Designing a minibinder against a DUF503 domain-containing protein

A tyrosine on a strand, lying beside the leucine and isoleucine of a neighbouring helix, is the landmark of this site. The target is a DUF503 domain-containing protein from unclassified Spirochaetota, possibly a single domain of it. All structures and outcomes here are computed, so they are plausible predictions that no experiment has checked.

Target sequence: MKVLVSKLVFIIPYSSSLKDKRNIIRAIKDRVWSKFRASISEVEEQNSIQRAVLGLVYVSNDSKLLESLLSKIIDMLETSFPGLIHDYEYYVETH

Starting binder, 79 residues: DLSPLQYVRLKKKVFDRYAREDPDIEKFFDPEMYAEVKRGYEELKKRNPGISDEEAMEIVMREMIEVVRRKMEEERARQ

This is the structural model for those sequences.
Amino acid sequence: MKVLVSKLVFIIPYSSSLKDKRNIIRAIKDRVWSKFRASISEVEEQNSIQRAVLGLVYVSNDSKLLESLLSKIIDMLETSFPGLIHDYEYYVETH
Amino acid sequence: DLSPLQYVRLKKKVFDRYAREDPDIEKFFDPEMYAEVKRGYEELKKRNPGISDEEAMEIVMREMIEVVRRKMEEERARQ
């Protein structure tokens, strides 16, 4: 069993309140779930108006599939929410 | 041809150099401008296959940074 574990770092320079950030983060989470069924939640920077770190996990038996999935998620996010992704990290755990 | 993961890292690398010099430029970069950077990068790489990834990103990002600086000047003139 292999698990993709990723942190996605977002910066939203035009966000002026926690409400603004929460609305944008909700849209991101909903889109990732609806299109990819990847579990995703805000895991760091909850009190930041302009930054968010979202944690993402997915399970498979194929690590190439998991890396391809992350690539597709990042591509969708760059298309649907241009410029908001600041950085990412990931690894694939084997269990 | 860059994967989506590699594109994000290249964009960050080049943008951060400009943002270090003038941190306010980030506030004026909206999603449409980032989309234009992506389209311009892809077009430049397509038209110039021998250009390096970093040089292509530098060219398109510099052009967009000039647009952003004009917006900052206009906003300052209104205040």

The binder's first helix lies across this surface. Its Leu5 and Val8 meet target Tyr88 and nearby hydrophobic residues, while its Arg9 and Lys11 pair with target Asp87 and Glu78. Its third helix rests against loops carrying target Tyr14, Pro82 and Gly83. Each round makes replacements in the reference, the best design so far, and is compared with it.

Round 1. Leu5Lys/Val8Glu is a far poorer predicted binder, with no reliable placement on the target. In the reference, binder Leu5 sits against target Leu70, Ile74 and Tyr88, and binder Val8 against Ile85 and Tyr88. Both replacements bring charge to a hydrophobic patch, where shedding water is probably costly.

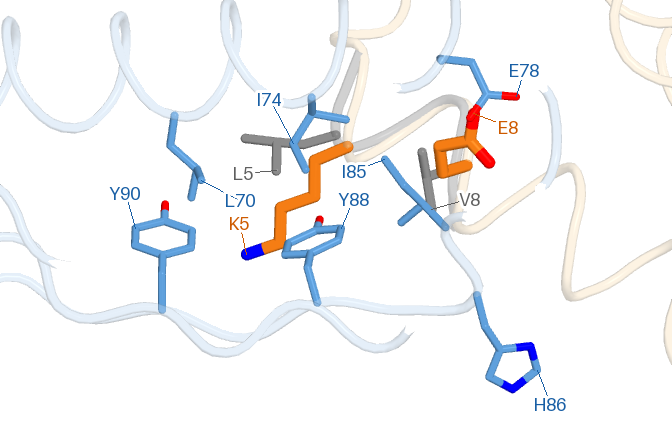
Leu5Lys/Val8Glu laid onto the earlier pose near target Leu70, Ile74, Ile85 and Tyr88, with old side chains gray, new ones orange and target residues blue. Only one of the repeated predictions is pictured each time, with dashes for its possible hydrogen bonds; some don't hold up in repeat predictions, and the text doesn't count them.

Round 2. Leu5Asp/Arg9Phe also gives a much poorer predicted binder, and its position is uncertain. Binder Arg9 normally forms a salt bridge with target Asp87, lies against Tyr88 and hydrogen-bonds to that residue's backbone. Phenylalanine cannot supply the polar interactions, and aspartate is ill suited to Leu5's hydrophobic surroundings. Either could be responsible.

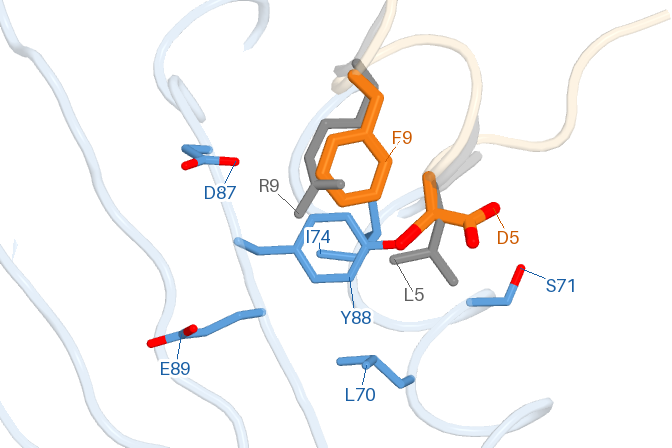
Leu5Asp/Arg9Phe with target Leu70, Ile74, Asp87 and Tyr88.

Round 3. With Pro4Leu/Glu26Asp, the design is a far poorer predicted binder and has no dependable pose. Binder Pro4 fits against target Ser71, Ile74 and Asp75, and Glu26, in the second helix, touches target Ile11. Proline is compact and suits the start of a helix, so leucine may disturb both shape and fit, though the shorter acid could contribute.

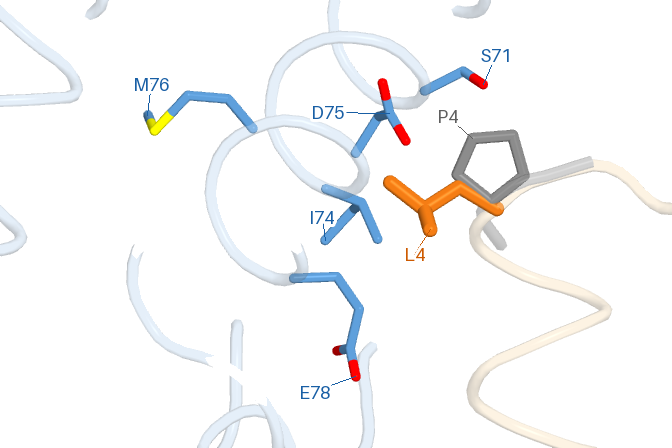
Pro4Leu laid onto the earlier pose beside target Ser71, Ile74 and Asp75.

Round 4. Tyr7Ile/Lys11Thr makes a much poorer predicted binder that the model cannot place with confidence. Both original residues engage target Glu78, the tyrosine by packing and the lysine through a salt bridge. The shorter replacements probably leave this acid without its partners.

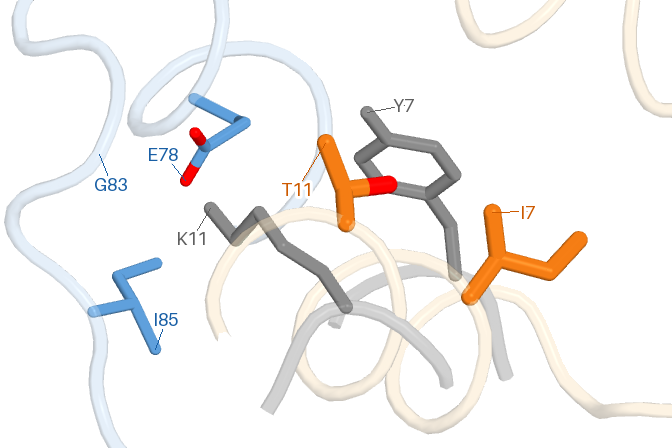
Tyr7Ile/Lys11Thr with target Glu78, Gly83 and Ile85.

Round 5. A far poorer predicted binder comes from Lys27Glu/Pro31Asp, again without a trustworthy pose. Binder Lys27 only grazes target Pro13, while Pro31, in the third helix, rests on Tyr14. Losing that ring-to-ring contact may matter, as may adding negative charge near an already acidic site.

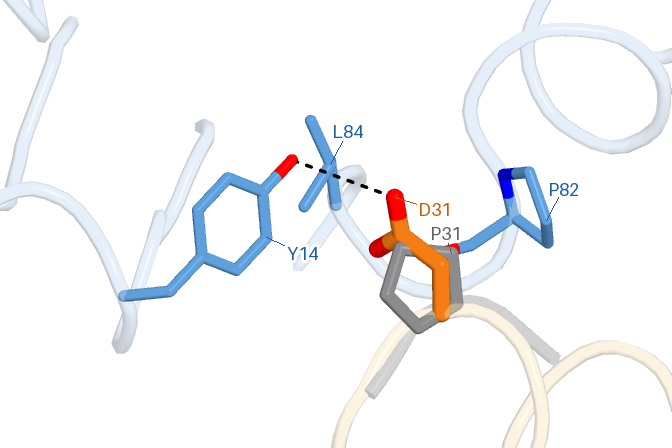
Pro31Asp with target Tyr14, Pro82 and Leu84.

Round 6. Arg9Glu/Lys27Met is a much poorer predicted binder, and no clear complex emerges. The charge reversal would set an acid opposite target Asp87 in place of a salt bridge. That seems a likelier cause than altering the peripheral Lys27.

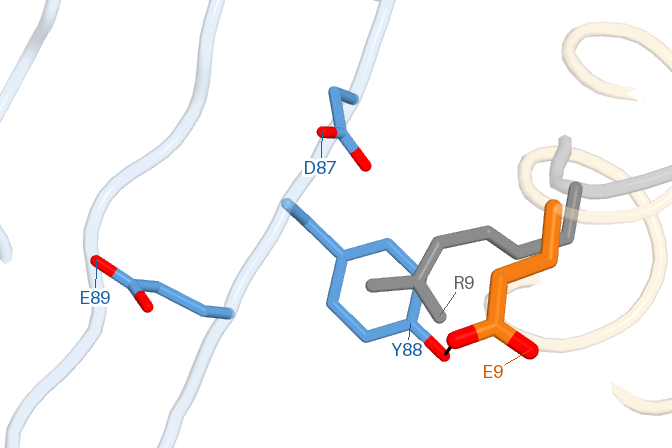
Arg9Glu with target Asp87, Tyr88 and Glu89.

Round 7. Glu26Ala/Tyr34Trp is a better predicted binder and becomes the reference. Binder Ala26 touches target Pro13, where the glutamate touched Ile11. Trp34 covers target Pro82 and Gly83 as the tyrosine did, and its broader ring may suit a loop with so little side-chain bulk. The two replacements cannot be credited separately here.

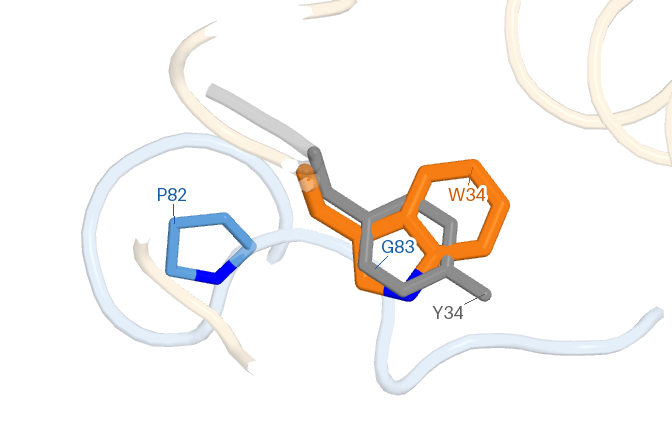
Tyr34Trp with target Pro82 and Gly83.

Round 8. Asp16Asn/Phe29Leu is about as good a predicted binder as the reference, which stays in place. Before and after, binder residue 16 only brushes target His86, and loop residue 29 only brushes Tyr14. Binder Lys12 gains a salt bridge to target Asp87, with no evident net benefit.

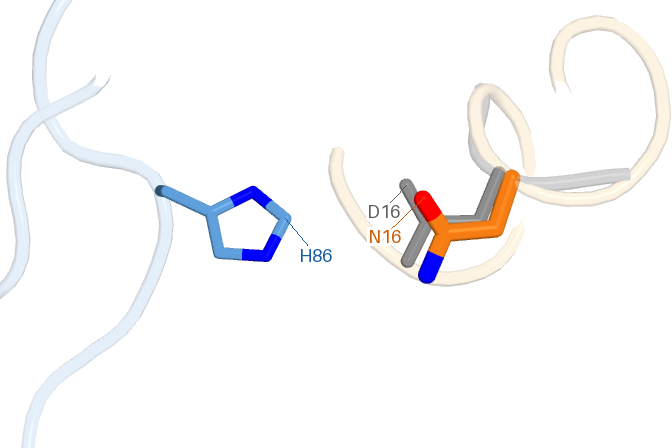
Asp16Asn with target His86.

Round 9. Leu5Ile/Phe29Met yields a far poorer predicted binder with no settled pose. In the current reference, binder Leu5 reaches target Leu70, Ser71, Ile74, Tyr88 and Tyr90. Isoleucine is just as hydrophobic but branches closer to the backbone. Since position 29 has just accepted leucine, a shape mismatch at position 5 is the more plausible explanation.

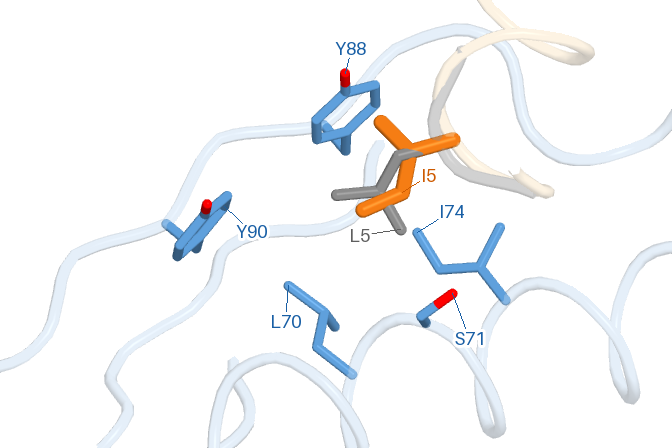
Leu5Ile with target Leu70, Ser71, Ile74, Tyr88 and Tyr90.

Round 10. Val8His/Pro31Trp is a much poorer predicted binder, and its docking is unresolved. Binder Val8 nestles among target Glu78, Ile85 and Tyr88, where histidine may be too large and polar. Tryptophan also brings far more bulk than proline to the contact with target Tyr14.

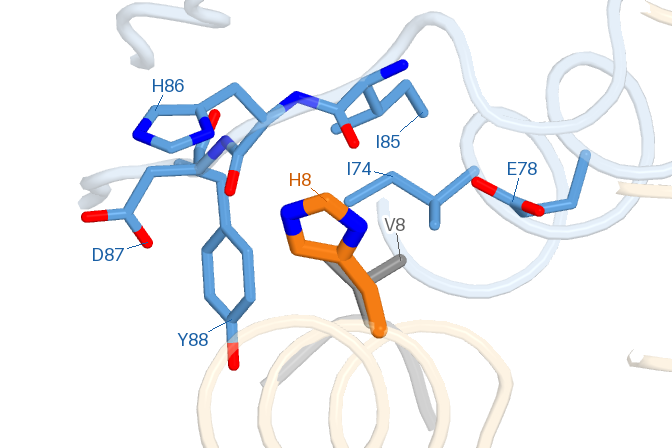
Val8His laid onto the earlier pose among target Glu78, Ile85 and Tyr88.

Round 11. Pro4Ser/Lys27Met produces a poorer predicted binder. Binder Ser4 keeps contact with target Ile74 and Asp75 and adds a hydrogen bond to Asp75, but loses Ser71. Met27, like the lysine, hardly reaches target Pro13. The new bond apparently does not make up for proline's fit or rigidity.

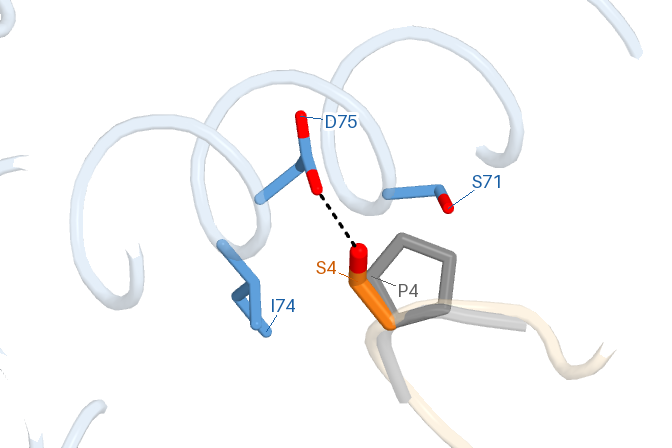
Pro4Ser with target Ser71, Ile74 and Asp75.

Round 12. Gln6Leu/Glu42Leu is a far better predicted binder and takes over as the reference. Binder residue 6 only skims target Tyr88 in either form, and residue 42 makes no lasting target contact. Elsewhere, binder Asp1 gains a backbone hydrogen bond to target Ser71, Leu2 meets Glu67 and Tyr7 returns to Glu78, while Pro4 leaves Ile74. Direct contacts of the leucines do not explain the gain; they may steady the binder's helices or adjust how it sits.

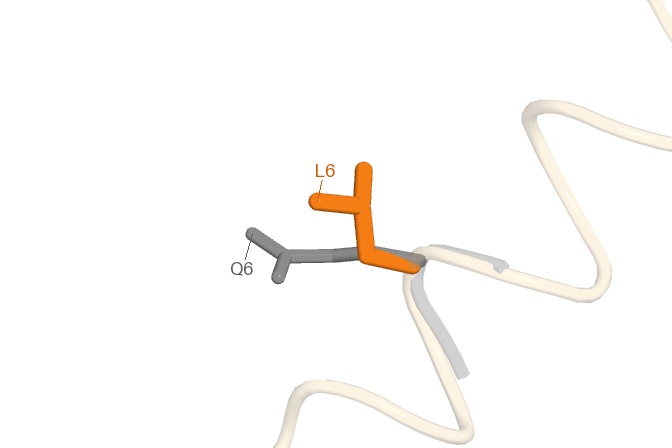
Gln6Leu, with no target residue close enough to be drawn.

Round 13. Leu5Phe/Pro31Lys results in a poorer predicted binder. Binder Phe5 keeps the leucine's contacts, including the backbone hydrogen bond to target Tyr88, and extends to Tyr90. Lys31 lies against target Pro82 instead of Tyr14. Binder Pro4 regains Ile74 and Arg9 packs against Asp87, but the new contacts of Asp1 and Leu2 vanish, perhaps because the larger ring nudges the end of the helix.

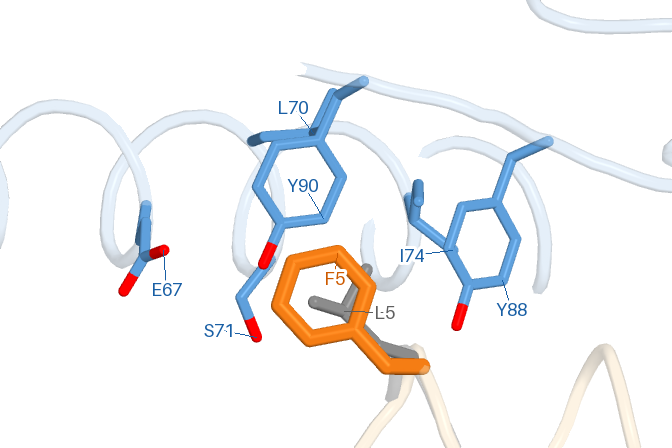
Leu5Phe with target Glu67, Leu70, Ile74, Tyr88 and Tyr90.

Round 14. Val8Ser/Pro31Glu is a far poorer predicted binder, lacking a credible pose. Serine would leave the space beside target Ile85 and Tyr88 underfilled and more polar. Glutamate removes the proline from target Tyr14, so two nonpolar contacts are probably weakened together.

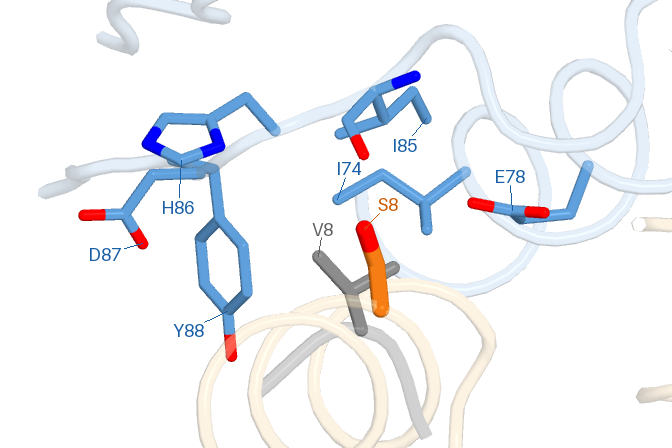
Val8Ser laid onto the earlier pose among target Glu78, Ile85 and Tyr88.

Round 15. Val8Asn/Trp34Asn leaves a much poorer predicted binder with no well-defined place on the target. One amide replaces the valine against target Ile85 and Tyr88, and the other replaces the ring over Pro82 and Gly83. Neither is likely to cover these surfaces as well.

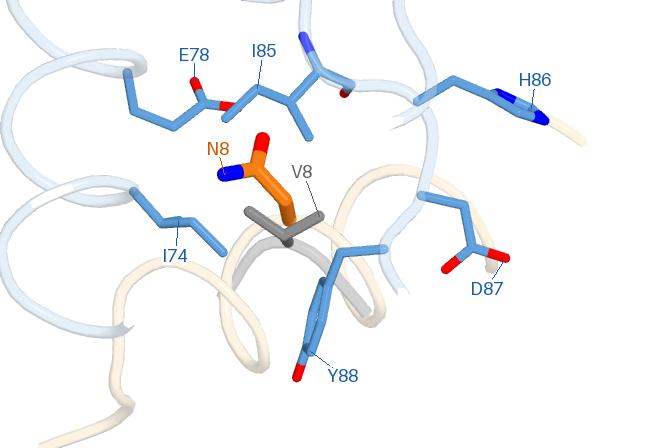
Val8Asn laid onto the earlier pose among target Glu78, Ile85 and Tyr88.

Round 16. Arg9Asn/Trp34Ile is likewise a far poorer predicted binder, of uncertain orientation. Asparagine lacks the charge and reach that binder Arg9 uses at target Asp87 and the Tyr88 backbone. Isoleucine is nonpolar but offers no flat face to the Pro82 loop. Both losses may count.

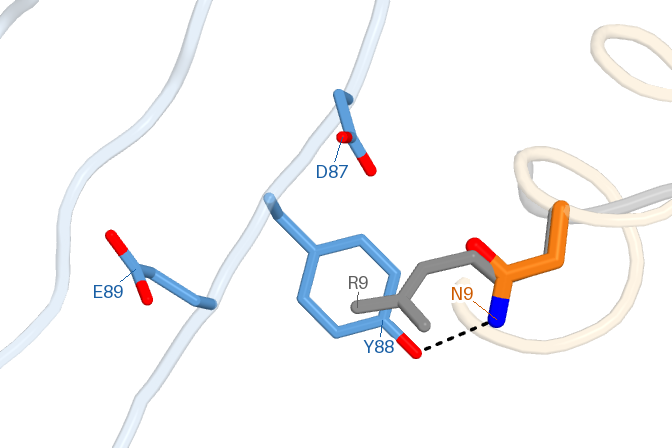
Arg9Asn with target Asp87, Tyr88 and Glu89.

Round 17. Pro4His/Ala26Phe gives a poorer predicted binder. Binder His4 retains target Ser71 and Asp75 and hydrogen-bonds to the latter, while Phe26 rests on Ile11 and Pro13, where alanine made little contact. However, binder Val8 loses target Glu78, and Lys38 loses a hydrogen bond to Thr79. The added bulk may shift the binder at the expense of existing contacts.

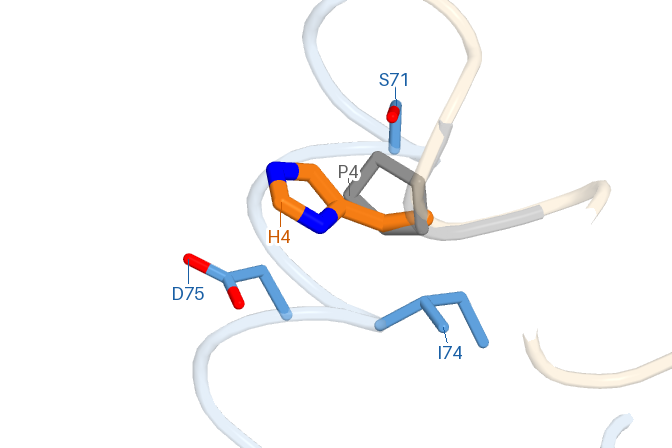
Pro4His with target Ser71, Ile74 and Asp75.

Round 18. Leu5Glu/Trp34Tyr is a much poorer predicted binder, and the model finds no convincing arrangement. Glutamate puts charge against target Leu70, Ile74 and Tyr88, echoing the earlier lysine and aspartate. Tyrosine also restores the smaller ring over target Pro82 and Gly83.

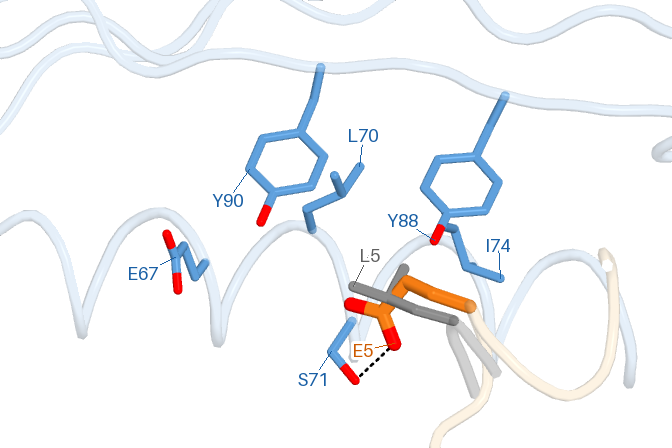
Leu5Glu with target Leu70, Ile74, Tyr88 and Tyr90.

Round 19. Asp1Glu/Trp34Tyr makes a far poorer predicted binder. Binder Glu1 has no stable target contact, so the backbone hydrogen bond to Ser71 is gone, while Tyr34 still covers Pro82 and Gly83. Binder Leu2, Val8 and Lys38 also lose their respective contacts with target Glu67, Glu78 and Thr79. Two conservative replacements seem to loosen a wide area, and their shares cannot be separated.

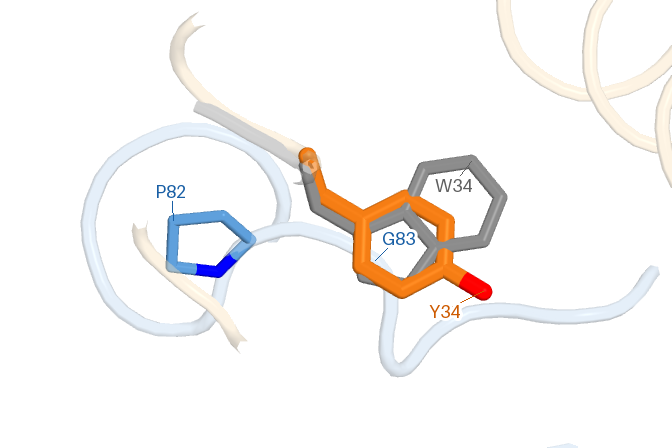
Trp34Tyr with target Pro82 and Gly83.

The best design is the reference from round 12, carrying Gln6Leu/Glu26Ala/Tyr34Trp/Glu42Leu. It is a far better predicted binder than the starting design, and its interface is modelled with confidence.

Final binder: DLSPLLYVRLKKKVFDRYAREDPDIAKFFDPEMWAEVKRGYLELKKRNPGISDEEAMEIVMREMIEVVRRKMEEERARQ

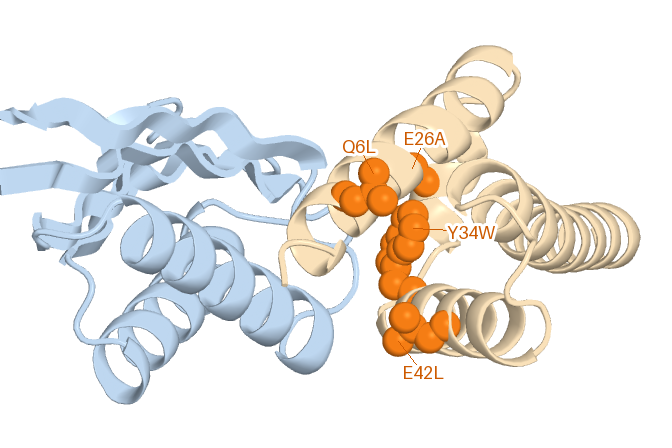
The final complex, with the target pale blue, the binder pale orange and side chains that differ from the start shown as orange spheres.

Because every replacement is tested in a pair, preferences at single positions are inferences. The predictions favor a closely fitted hydrophobic centre: binder Leu5 against target Leu70, Ile74 and Tyr88, and binder Val8 against Ile85 and Tyr88. Around it they favor long, positive side chains facing the target's acids, with binder Arg9 at Asp87, Lys11 at Glu78 alongside Tyr7, and Lys38 at Asp75. At the edges they favor binder Pro4 on the target helix, Pro31 on Tyr14 and the broad ring of Trp34 over Pro82 and Gly83. The preferred design also keeps Asp1, a small Ala26, and leucines at positions 6 and 42 that probably act indirectly.

The predictions argue against charged or polar side chains at binder positions 5 and 8, reshaping Leu5 even with another hydrophobic residue, removing the positive charge at 9 or 11, and shrinking the ring at 34. They also disfavor giving up either interface proline, even where the substitute adds a hydrogen bond.